# Substitutions in a minibinder against an HPt domain protein

A leucine on the face of a target helix is the landmark of this site, with methionine and aromatic side chains nearby and polar, mostly acidic groups to either side. The target is a histidine-containing phosphotransfer (HPt) domain-containing protein from Halarsenatibacter silvermanii, and the binder is an 85-residue helical minibinder. All structures and outcomes here come from computation, so they are plausible predictions that no experiment has checked.

Target sequence: MQLIFVNNFLRGDYMADDSAGEFVVNVDKDLKDLIPMFMENRSSDIGNFKEMLKNDNFDEIEELAHKIKGSGGSYGFDRMTELAREIEKAAECRNEDRIAELIAEFEEHLNKVEIVYE

Starting binder: MSEEEVKEKVEEIKEYVKEEMEEIIKEAEKNGIDPSKYWSFYQFMRELIERNAAANPDEVKKIFKRAIKKVKKMLEKEIEKKKKQ

This is the structural model for those sequences.
Amino acid sequence: MQLIFVNNFLRGDYMADDSAGEFVVNVDKDLKDLIPMFMENRSSDIGNFKEMLKNDNFDEIEELAHKIKGSGGSYGFDRMTELAREIEKAAECRNEDRIAELIAEFEEHLNKVEIVYE
Amino acid sequence: MSEEEVKEKVEEIKEYVKEEMEEIIKEAEKNGIDPSKYWSFYQFMRELIERNAAANPDEVKKIFKRAIKKVKKMLEKEIEKKKKQ
């Protein structure tokens, strides 16, 4: 269904020994030119989340997370989409501790992700 | 380039992407192909238009034209595969 579904053979799903494999994201090489903008936007979003949380702006956190969730799924970044969905839910509940935890997970994922173009 | 000219170029990109992606999705549906990944491409491009296109609209337009051409080829391959079945 997603772009990653079409290229299952080219994903790291068949990799034998990779303890870091959970951070390997296979992206269609035809989309390579778009990925720097996508990654730059996600880095900016992490910074924005931290500032919004510091100021207790839960409505803004929810809105930003909603946008990330809506744009994220087609190119192998399923984990980021899942994290955005979780942040949105936590912001609806004003669960500050959960939001902080999820932002930290999002940042760790972005820092560790390794994009392989096929 | 004036601010007004940049806005016009960004709107032109937005309309181009809309027209091309809606046509791709319609063609996928016509051939019984799940359009979900093509909708996801469309949403991805819309975000980049909103956040990134104004800084260099001519370059973004070139990138999007190339990407849409490749998405069209992706759909053509899926249609061919379905016809063989």

That leucine is target L34, and the binder meets it with helices 2 and 3. Each variant is made from the incumbent, the best design so far, and compared with it. All substitutions are in the binder.

## L48I

L48I, in helix 2, ranks about level with the starting design and is not kept. Leucine rests against target L34 and M37, whereas isoleucine retains only M37. The position seems to tolerate a differently branched hydrophobic side chain of the same size.

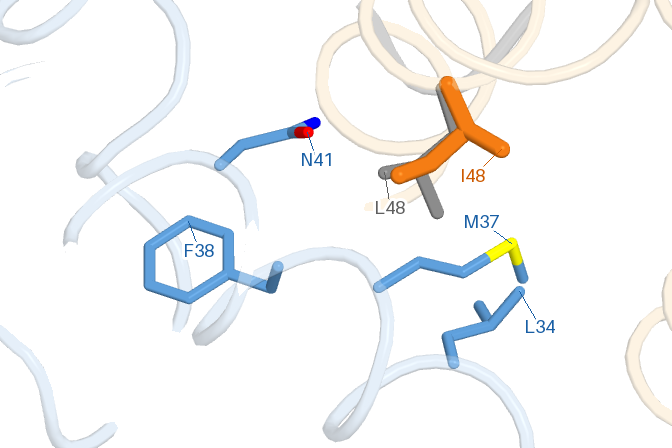
L48I, with the old side chain in gray, the new one in orange, and target L34, M37, F38 and N41 in blue. These views use one predicted model apiece and draw its polar contacts as dashes; the text goes by what most predictions agree on, which may be fewer bonds.

## R66S

With R66S in helix 3, predicted affinity is essentially unchanged, and the incumbent stays. Arginine forms a salt bridge with target D33, while serine makes no lasting contact. This ion pair probably contributes little, as is common where water competes for the charges.

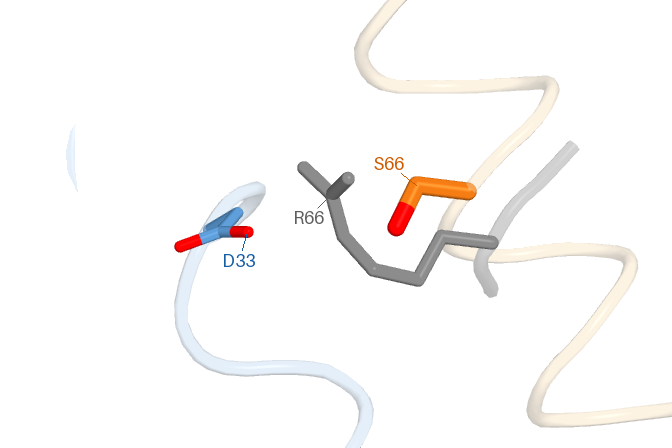
R66S beside target D33.

## S40T

The helix 2 variant S40T scores about the same as the incumbent and is set aside. Serine lies against target S74, and threonine, with its extra methyl group, lies against the adjacent Y75. Trading one contact on this loop for another appears neutral.

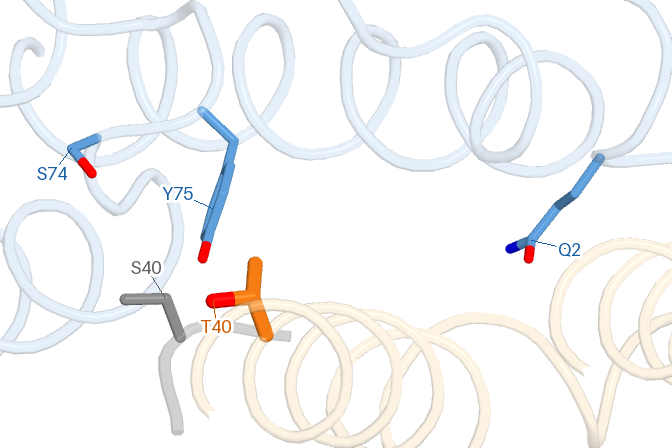
S40T with target Q2, S74 and Y75.

## R51T

R51T, also in helix 2, comes out behind in the prediction and is dropped. Arginine lies along target N41, hydrogen bonds to its backbone and forms a salt bridge with target D45, despite the nearby positive charge of target R42. Threonine offers only a hydrogen bond to N41. Its lack of reach and charge likely accounts for the loss.

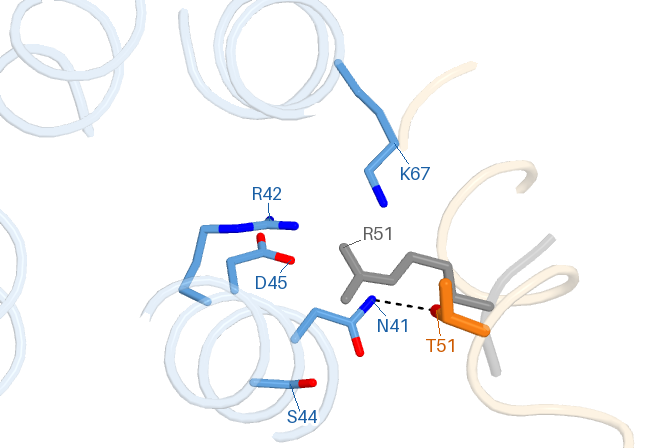
R51T among target N41, R42, S44, D45 and K67.

## S40L

Substituting S40L leaves the ranking much as it was, so serine stays. Leucine touches target S74 just as serine does, and elsewhere binder R66 settles against target D33. There seems to be room for a larger side chain beside the loop, but no reward for it.

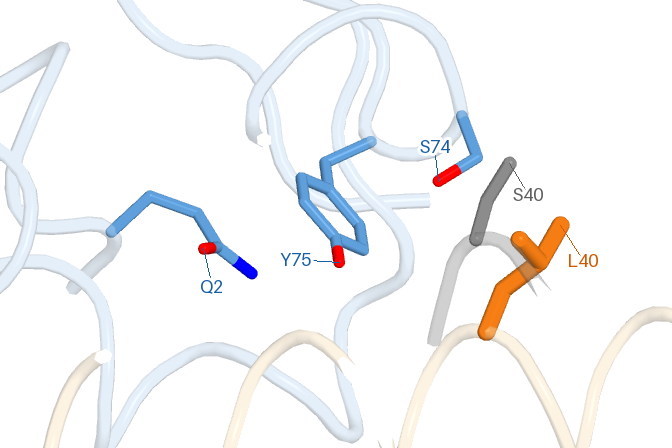
S40L near target Q2, S74 and Y75.

## N52F

N52F, in helix 2, ranks far worse and is discarded. Asparagine touches target M37 and hydrogen bonds to target N41. With phenylalanine, the binder cannot be placed reliably, so there are no new contacts to interpret. The ring cannot supply that hydrogen bond and may also crowd the target helix.

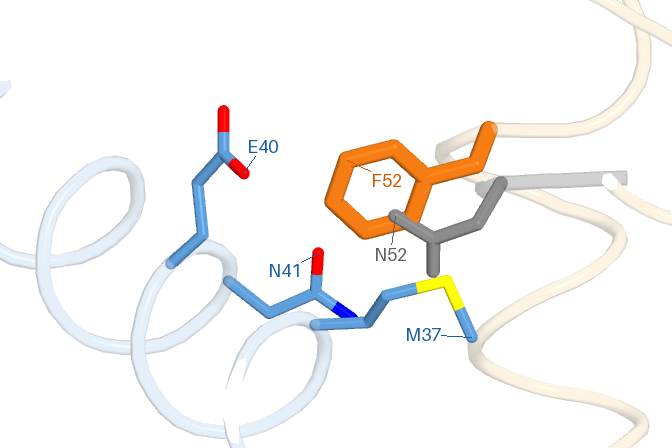
N52F with target M37, E40 and N41.

## R51L

Predicted affinity is lower with R51L, and arginine is retained. Leucine still leans on target N41, and binder L48 gains contact with target F38, but the backbone hydrogen bond and the salt bridge to target D45 are gone. Nonpolar contact apparently cannot replace the charged tip of arginine.

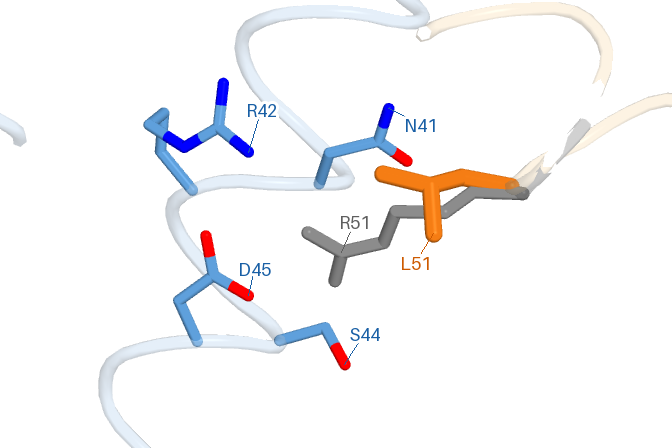
R51L facing target N41, R42, S44 and D45.

## E47N

E47N, in helix 2, comes out ahead in the prediction and becomes the incumbent. Glutamate hydrogen bonds to target N41 and S71, rests against S71 and pairs with target R42. Asparagine gives these up and only grazes target G70 and S71.

The gains are elsewhere: binder S40 makes a backbone hydrogen bond to target Y75, binder L48 reaches target F38, and binder F64 meets target M37. A shorter, neutral side chain may let the helices seat better, or may avoid the cost of partly burying a carboxylate. A residue rich in polar contacts can still be worth replacing.

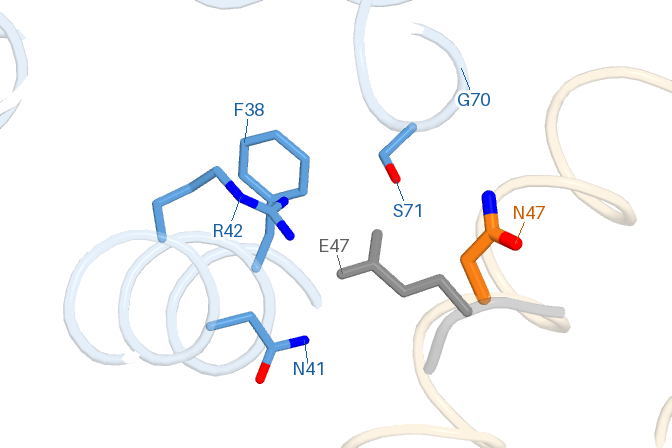
E47N with target F38, N41, R42, G70 and S71.

## R51M

R51M scores far below the incumbent, which now carries E47N, and is rejected. Arginine still engages target N41 and D45 in the incumbent, while the methionine variant yields no trustworthy binding geometry. Methionine is long and flexible but uncharged, which suggests that length alone is insufficient here.

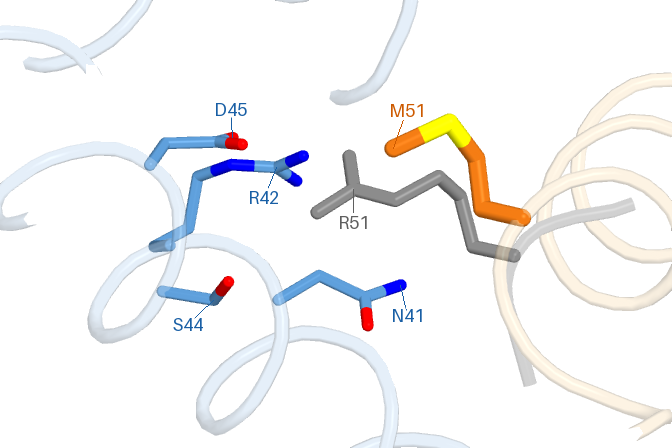
R51M, with the variant laid onto the earlier design's pose, near target N41, R42, S44 and D45.

## R51T again

Made on the current incumbent, R51T ranks worse and is not adopted. Threonine now hydrogen bonds to target R42 and touches target K67, in place of arginine's contacts with target N41 and D45. The new partners suggest a shifted pose. Every replacement tried here removes the positive charge, a likely common cause of the losses.

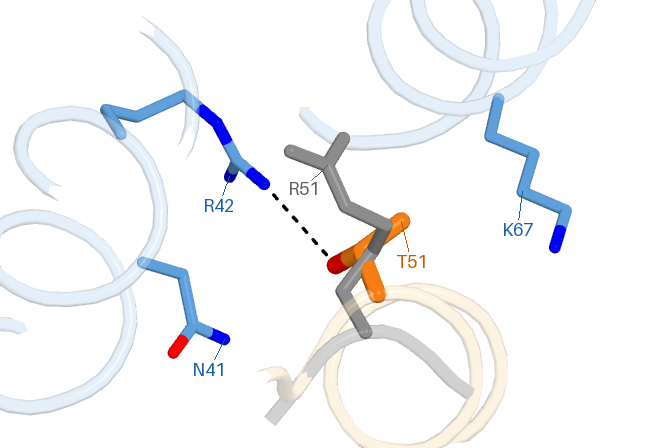
R51T, with the old binder laid onto the new pose, beside target N41, R42 and K67.

## F44H

The helix 2 substitution F44H lowers predicted affinity, so phenylalanine remains. Its ring nestles among target L34, I35, F38 and Y75. Histidine keeps Y75 and both touches and hydrogen bonds to target S74, but leaves the other hydrophobic partners behind.

Binder S40 also exchanges its backbone hydrogen bond to target Y75 for a hydrogen bond to S74, and binder L48 loses target F38. The new polar contacts seem poor compensation for a well-covered nonpolar patch.

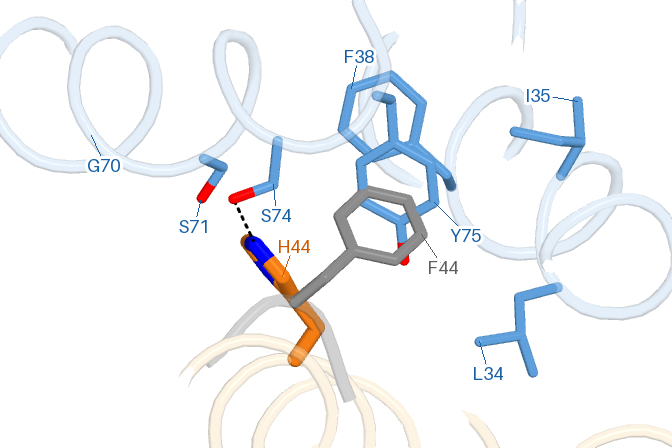
F44H amid target L34, I35, F38, S74 and Y75.

## K70R

Predicted affinity is higher with K70R, in helix 3, and it is carried forward with E47N. Both lysine and arginine lie against target D30 and form a salt bridge with target D33, so the local contacts do not explain the difference. Elsewhere, binder K37 gains salt bridges to target D28 and D30, and binder F41 comes against D30. The benefit may lie in a closer overall fit to this acidic edge.

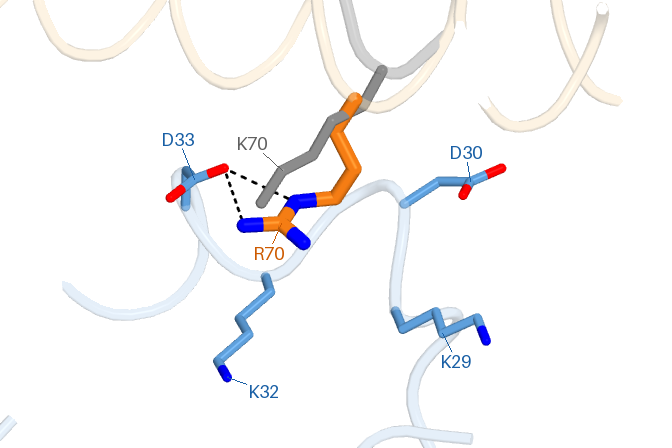
K70R alongside target K29, D30, K32 and D33.

## M74G

M74G, further along helix 3, scores above the incumbent and takes its place. Methionine presses against target K29 and D30, whereas glycine scarcely reaches D30. Binder F41 also loses a backbone hydrogen bond to target Y75. These losses offer no clear explanation for the gain. Possibly a bulky nonpolar group suits this charged edge so poorly that removing it outweighs glycine's usual cost to a helix.

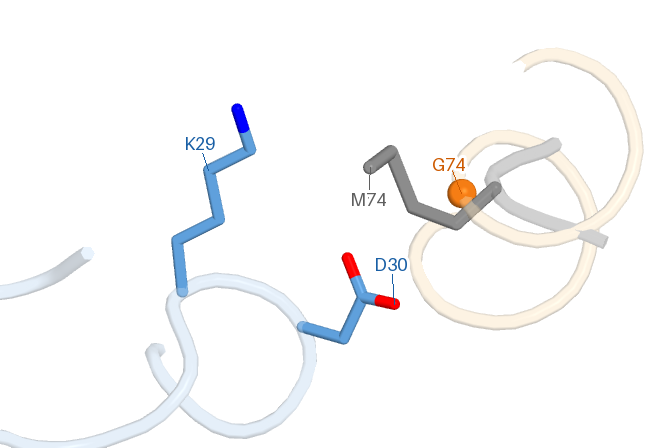
M74G next to target K29 and D30.

## R66A

R66A finishes roughly even with the incumbent in the prediction and is not carried forward. Arginine here rests against target D33, which alanine only brushes. At target M37, binder F64 gains contact as binder I63 loses it. Together with R66S, this suggests that the interface depends little on position 66.

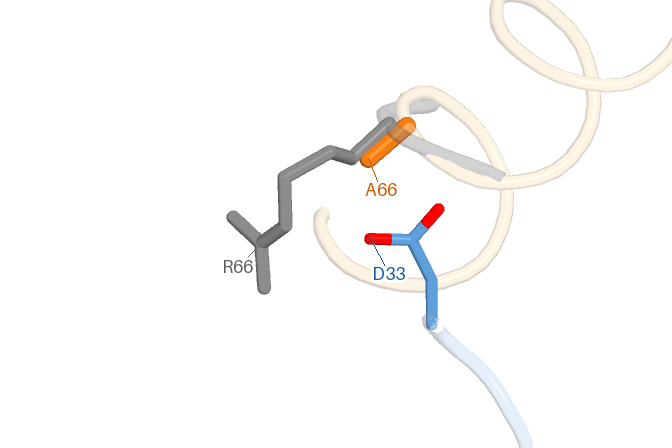
R66A opposite target D33.

## E59K

The charge reversal E59K, in helix 3, makes no real difference to the ranking, and the incumbent stands. Neither side chain holds a contact with the target. Added positive charge seems to bring nothing when it has no partner within reach.

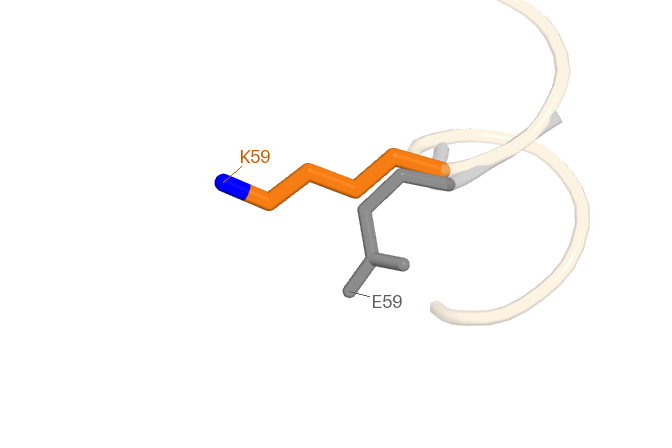
E59K, with no target residue close enough to be drawn.

## A67Y

A67Y, in helix 3, comes out far behind in the prediction and is left out. Alanine sits directly against target L34. Tyrosine touches target D30 and L31 as well, but other contacts disappear: binder F44 loses target I35, binder M45 loses target L34, and binder R70 no longer rests on target D30. The large ring probably acts as a wedge, gaining contacts at its neighbors' expense.

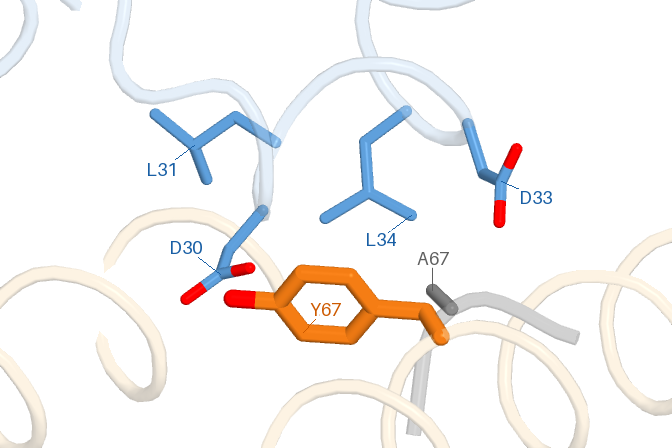
A67Y with target D30, L31, D33 and L34.

## E47N, K70R and M74G together

The best design overall carries these three substitutions. It ranks far better than the starting design, and its interface is predicted with confidence.

Final binder: MSEEEVKEKVEEIKEYVKEEMEEIIKEAEKNGIDPSKYWSFYQFMRNLIERNAAANPDEVKKIFKRAIKRVKKGLEKEIEKKKKQ

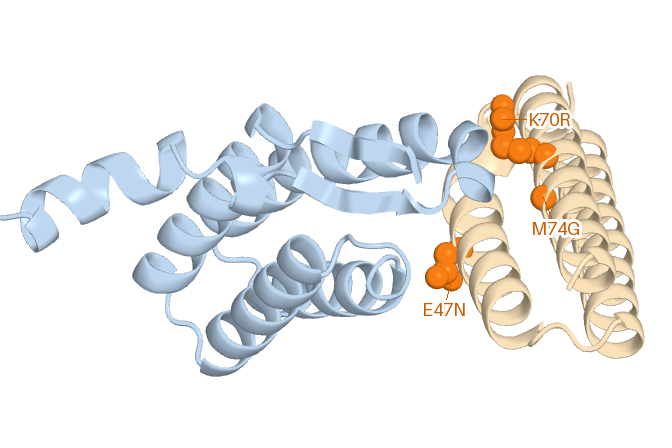
The whole final complex, with the target in pale blue, the binder in pale orange and the side chains that differ from the start as orange spheres.

## What this target wants from a binder

The predictions favor a hydrophobic center over target L31, L34, I35, M37, F38 and Y75. Binder F44 spans most of this patch, supported by F41, M45, L48, I63 and F64. Position 44 does better with a nonpolar ring than with histidine, position 48 accepts leucine or isoleucine, and position 67 appears to need a small side chain against target L34.

On one flank, they favor arginine at binder position 51, reaching target D45 and the backbone of N41. Nearby, asparagine is preferred to glutamate at binder position 47 and to phenylalanine at 52. On the other flank, the favored design pairs binder K37 and R70 with target D28 and D33, respectively, and has glycine in place of methionine at 74.

Binder positions 40, 59 and 66 are indifferent to the substitutions tried. The changes to avoid, as modelled, are an uncharged residue at 51, a polar ring at 44, and bulky aromatics at 52 or 67.